# Editing a minibinder against a Methylomagnum ishizawai restriction endonuclease

The target is a restriction endonuclease from Methylomagnum ishizawai.

Target sequence: MDWDHVWTDALLSDLPFKVELDQWGQIVMNPMKVRHVLMRNIISDQLKQVIAGYGKTLQCLPVMTPENVKMPDVVWFSPERYEQMMHSEISPIMPEVCVEVLAPGENVERLLHKKDLYLRGGAVEFWLCDDTGKLSFYDDLDVLEYSRLIPAFPHRVEPD

Starting binder: RRVRRTRGRARRIGPNRYVFVVPLNDELELYIVIVAEEVDVDIYVDVDQYDDGSIIISVLDTDDDDDDDVLEGVTVHLKPRRR

In silico complex, binder last:
């Protein structure tokens, strides 16, 4: 019996979850709600517009980190880093920019832990979008007034 | 926070393949397929469901309490329940 045919259902095989692994190898599934998807898409679109074709913007990319595989909501790769990872199943190299969007009711400390994780792993900047659409920018030292890598990115985005 | 925990022994369905099924509600279930590196092991699964909709899946074998990795892979499907 082909077990893949028994277990696959095209309507339900697209999980509405962001899937990550924790440091103990547990599978952590976080629901993707409409507002989170909208905010993620808005940030990705704005980033693509501002970078004007320089580098690559991707969403929900699996990236190896010191705490196993994570999926930052939006990433930006320089052309150099993109070329190093584009043939991999899981990115072995951190993007220069990692963005996380805070879901309503989510504990911001979990995302600030991801900030430390991504920066230790080689990211240059971490961006946090709170549940009102406000952007905070960080490097490995402190909070930044604006992104140094992409200074034209605004401090606030709005869903439609 | 945690609103439901389902735990138990995964059912063997092939030489190194196992299944664990978790009802989520009256209409949907998780269907977890586990591939072990070795045959002749018992596989146990814990599935924790939280009030924000998040789910944590732990897959363990019972041969000891060390951190030995005995799994080749885990696949998760969301399926309609039959009956």

All structures and binding outcomes here are predictions, with no measurements behind them.

## Strand 6 and its surroundings

Round 1 is R17Y+Y31F+I56R, and the variant is predicted to bind less strongly than its parent sequence, the starting binder. On binder strand 6, I56 rests against target Q26 and V28. Arginine keeps V28 and forms a salt bridge with target D22, but loses Q26 as the binder shifts. Neither new aromatic residue holds a contact, and the added charge pair seems to fall short of compensating.

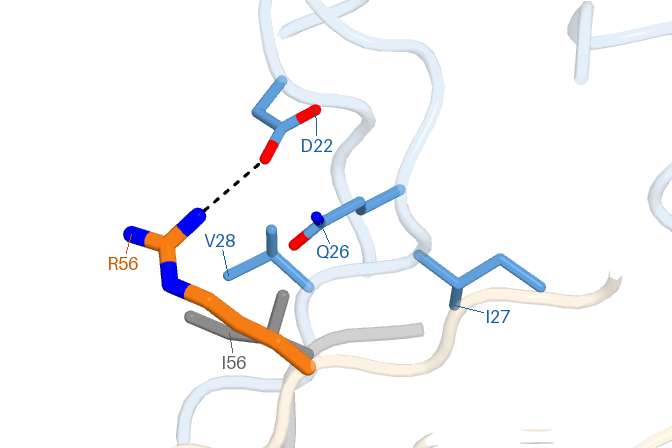
I56R beside target D22, Q26, I27 and V28, with the old side chain gray, the new one orange and target residues blue. Each close-up shows one of several predicted models, with close polar atoms joined by dashes; the discussion ignores those that don't recur across predictions.

Round 2 brings I13F+I56S+K79M, and predicted binding goes down. Serine at 56 hydrogen-bonds to target Q26 but gives up V28, while binder position 13 loses target W3. Position 79 stays out of contact. The lost nonpolar packing may outweigh the hydrogen bond.

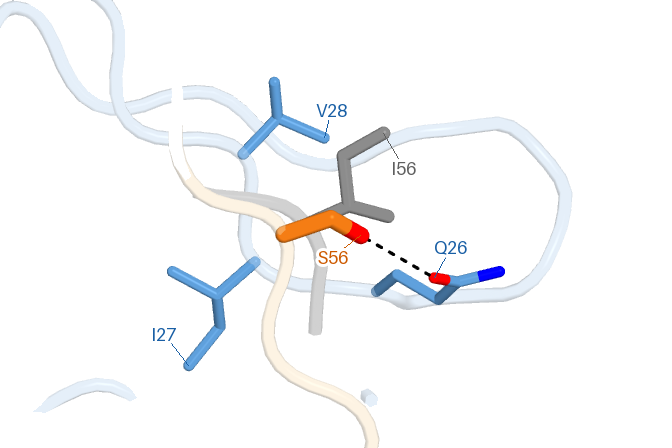
I56S with target Q26, I27 and V28.

Modelled with the target, round 3's I13M+I56M+S58N is seemingly a weaker binder. Methionine at 56 touches target Q26 alone, binder position 58 trades its hydrogen bond to Q26 for simple contact, and target W3 is lost again. Isoleucine's branched shape, well suited to strands, may be what lets it span both Q26 and V28.

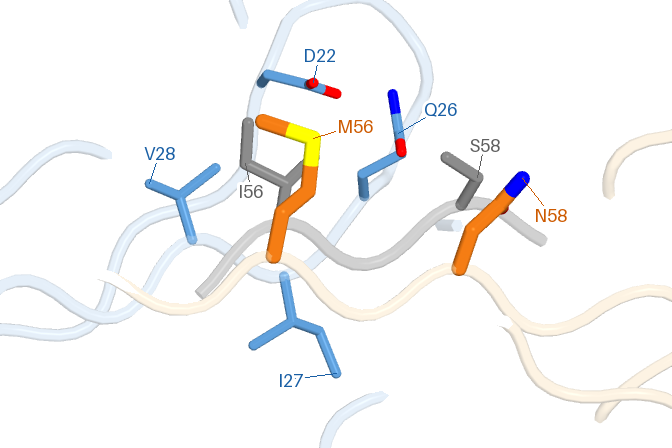
I56M+S58N with target D22, Q26, I27 and V28.

In round 4, predicted affinity following I13A+I57N+L78Y turns out far lower. In the parent sequence, I57 pairs its backbone with target I27, and L78 lies against target L15 and P16. The variant cannot be placed reliably, so the cause is uncertain. Asparagine may unsettle the strand, or tyrosine may crowd its neighbors.

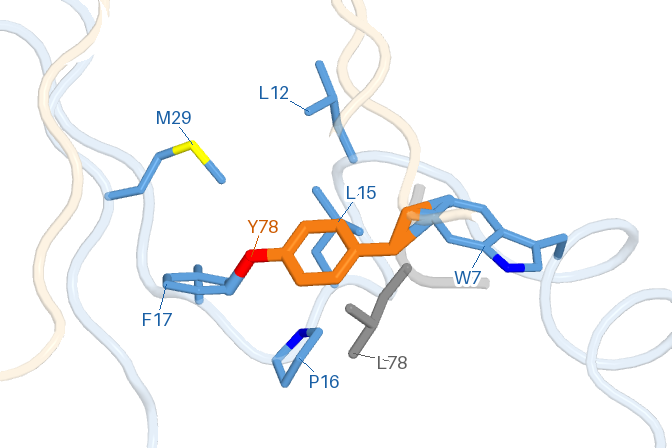
L78Y among target W7, L12, L15, P16, F17 and M29.

Round 5 tries I13L+D52I+I57T, and predicted binding drops steeply, again with no dependable model of the complex. The binder's loop residue D52 only grazes target P31 and K33 in the parent sequence. This round and the last both make binder position 57 smaller and more polar, hinting that it needs hydrophobic bulk, though neither isolates it.

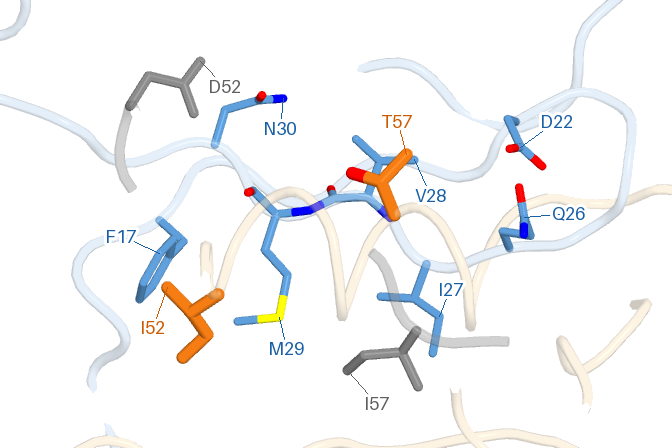
I57T+D52I laid onto the earlier pose, with target F17, D22 and Q26 through N30.

Round 6's I13K+L28A+D52G looks, as modelled, neither better nor worse than the parent sequence, which stays. Glycine at 52 remains at the fringe, position 28 still lacks a steady contact, and binder S54 gains a hydrogen bond to target N30. Position 13 loses target W3 with no net cost, so that contact is probably dispensable.

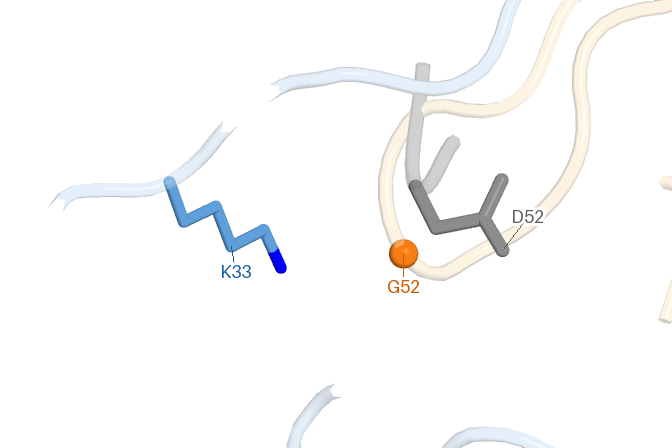
D52G near target K33.

With I13L+S54P+I55M, the round 7 variant is expected to bind less strongly. Methionine at 55 keeps the backbone hydrogen bond to target M29 but loses target F17, and W3 slips away too. Proline at 54 reaches target V28 and R110, yet it has no backbone NH and may strain the strand.

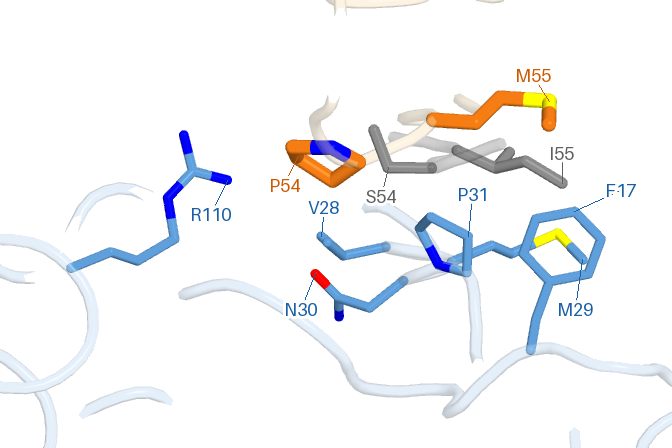
I55M+S54P with target F17, V28 through P31, and R110.

Round 8 makes L28F+G53A+S58P, and computed binding falls sharply, leaving no trustworthy pose. In the parent sequence, G53 skims target F17, M29 and P31, and S58 hydrogen-bonds to target Q26. Proline removes that hydroxyl and could disrupt the strand pairing next door, although the other edits may contribute.

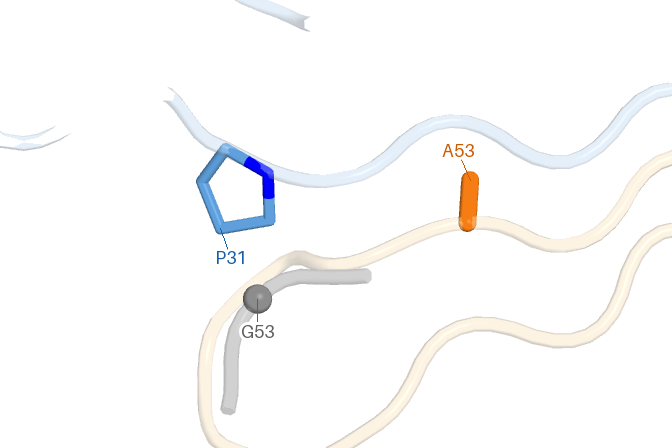
G53A laid onto the earlier pose, beside target P31.

## Strand 7 and the loops

Round 9's L28N+V74P+L78I is seemingly a weaker binder when modelled. On binder strand 7, proline at 74 still touches target I27, and isoleucine at 78 keeps target L15 while swapping P16 for F17. Position 28 stays clear of the target. These contacts do not explain the decline.

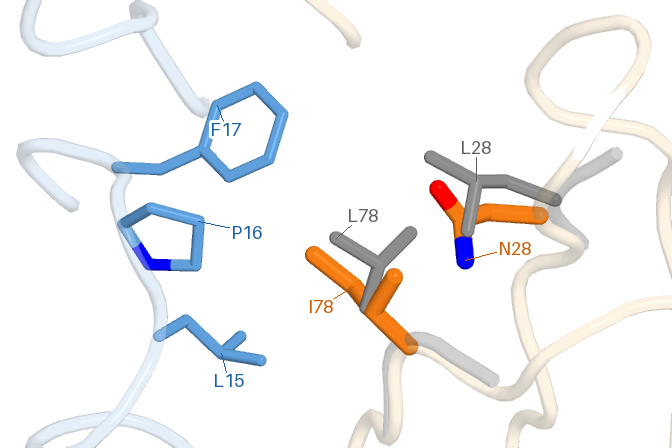
L78I+L28N with target L15, P16 and F17, the old binder laid onto the new pose.

For round 10, predicted affinity following T75S+H77Q+P80V turns out higher, and this becomes the parent sequence. Binder positions 75 and 80 previously held no steady contact. Now S75 hydrogen-bonds to target T8 and V80 nestles against target P16 and F17, while Q77 stays free. The binder shifts, bringing its L30 onto target M29 and its V76, in place of V74, onto target I27. Valine plausibly helps by offering both a nonpolar side chain and the backbone NH that proline lacks.

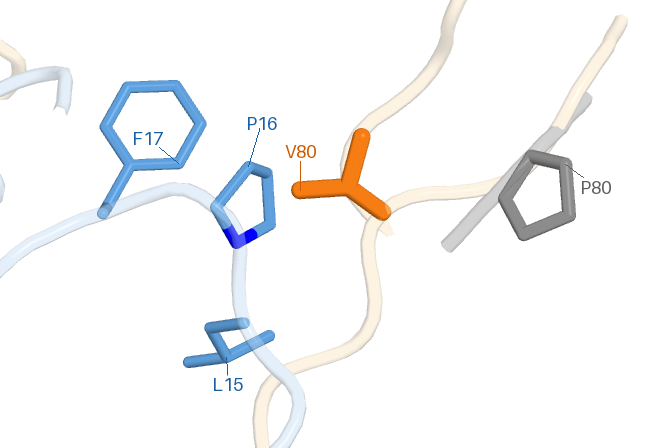
P80V with target L15, P16 and F17, the old binder laid onto the new pose.

With D68A+E72K+L78P in round 11, predicted binding stays about the same, and the edits are dropped. In the binder's loop, position 68 touches nothing steadily and position 72 lets go of target V6. Proline at 78 keeps target M29 but loses L15. Those two lost contacts appear to matter little here.

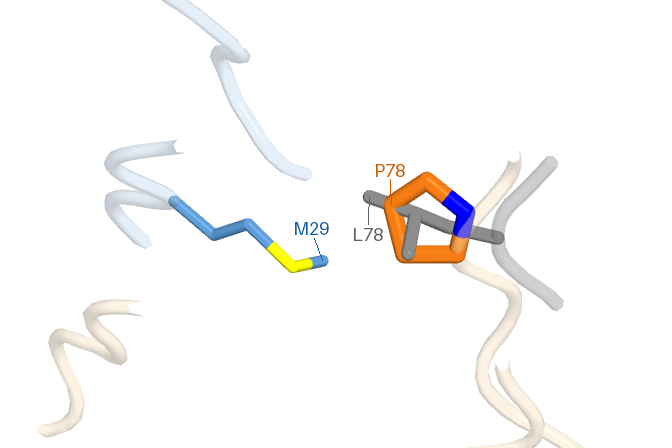
L78P beside target M29, the old binder laid onto the new pose.

Round 12's I57F+L78P+K79S looks like a better binder when modelled, and all three edits carry forward. F57 retains isoleucine's backbone pairing with target I27 and its contacts with I27 and M29, now with a larger hydrophobic side chain. P78 again keeps only M29. Where K79 just brushed target L15, the small S79 fits against target L12 and S13.

As the pose shifts, binder D52 forms a salt bridge with target R110, and binder S58 loses its hydrogen bond to Q26. L78P also appeared in the neutral round 11, which points toward I57F, K79S or the combination.

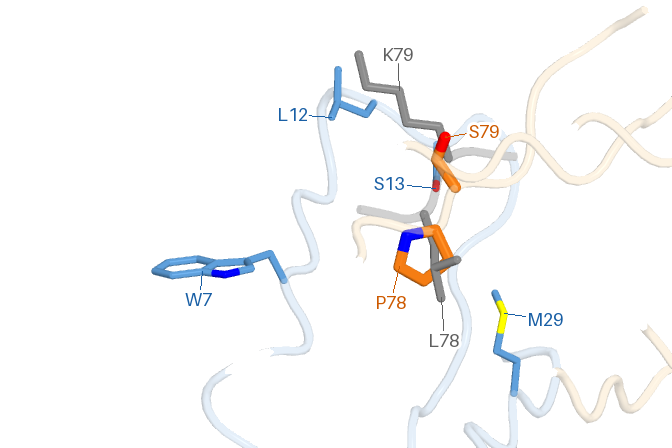
L78P+K79S with target W7, L12, S13 and M29, the old binder laid onto the new pose.

Round 13's V70S+V80R+R82Y is predicted to bind far less strongly. In the parent sequence, V70 touches target M1, V80 lies against target L15 and F17 while its backbone bonds to S13 and D14, and R82 also holds D14. All three positions lose their grip, and binder V76 loses its backbone pairing with target H5. A long, charged arginine is likely a poor match for the nonpolar patch that valine covers.

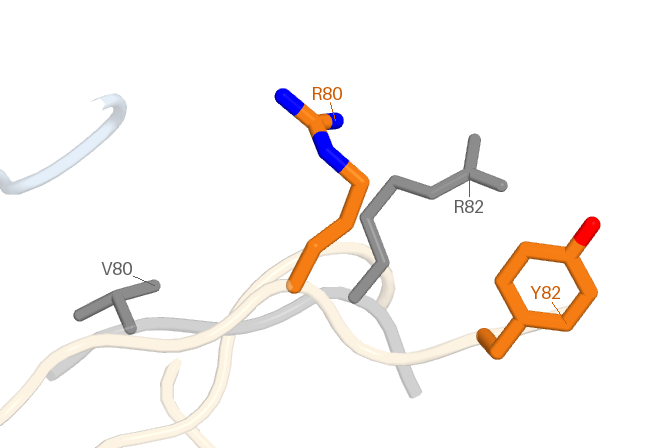
V80R+R82Y, the old binder laid onto the new pose, with no target residue near enough to draw.

Round 14 introduces L28Y+Y50D+V70L, and predicted binding goes up, giving a new parent sequence. On binder strand 4, tyrosine at 28 settles against target L15, which leucine only grazed. Position 70 moves from target M1 to G25, position 50 gives up a faint contact with target R110, and binder S54 gains a hydrogen bond to target N30. The larger side chains at 28 and 70 may fill gaps, but their contributions cannot be separated.

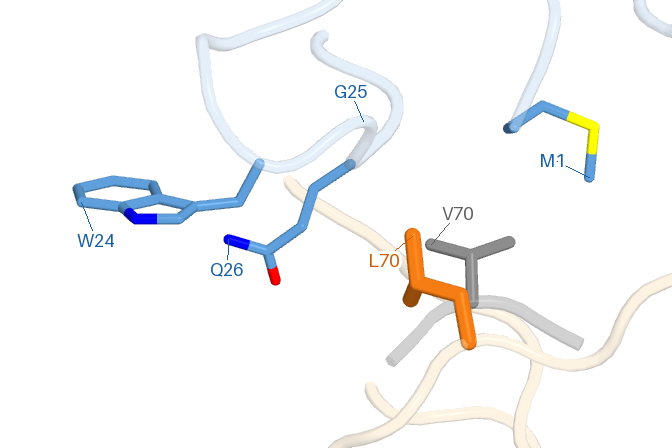
V70L with target M1, W24, G25 and Q26.

Modelled with the target, round 15's D52S+S58N+S79P is seemingly a much weaker binder, with no reliable placement. Serine at 52 cannot keep the salt bridge to target R110, and proline at 79 stiffens the backbone beside target L12 and S13. Binder S58 was only skimming target Q26. Round 6 tolerated losing D52, but that was before the salt bridge existed.

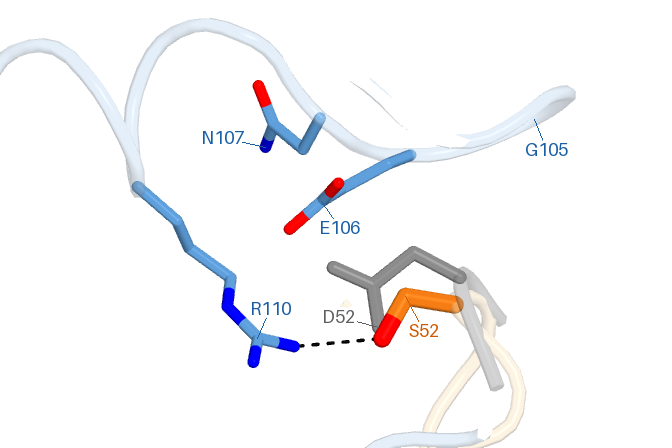
D52S with target G105, E106, N107 and R110.

## The interface as a whole

The best design comes from round 14 and is predicted to bind far better than the start, with a confidently modelled interface. It carries L28Y+Y50D+I57F+V70L+T75S+H77Q+L78P+K79S+P80V.

Final binder: RRVRRTRGRARRIGPNRYVFVVPLNDEYELYIVIVAEEVDVDIYVDVDQDDDGSIIFSVLDTDDDDDDDLLEGVSVQPSVRRR

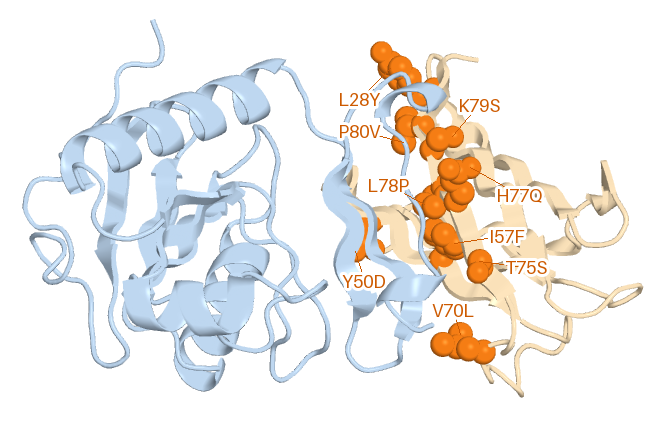
The final complex, with the target pale blue, the binder pale orange and side chains changed from the start as orange spheres.

The predictions favor two binder strands that pair with the target's backbone. On strand 6, positions 55 and 57 bond to target M29 and I27. Isoleucine suits 55 and 56, the latter spanning target Q26 and V28, and 57 seems to want a large hydrophobic side chain. On strand 7, V76 pairs with target H5 and W7, a small serine at 79 fits beside target L12 and S13, and valine at 80 covers target L15 and F17 while pairing with D14.

Around these strands, the models favor an acidic residue at 52 for target R110, serine at 54 for N30, tyrosine at 28 for L15 and leucine at 70 for G25. They lean against polar residues at 56 and 57, arginine at 80, and proline at 54, 58, 74 or 79, although proline is accepted at 78. Since every edit comes with others, these preferences remain inferences.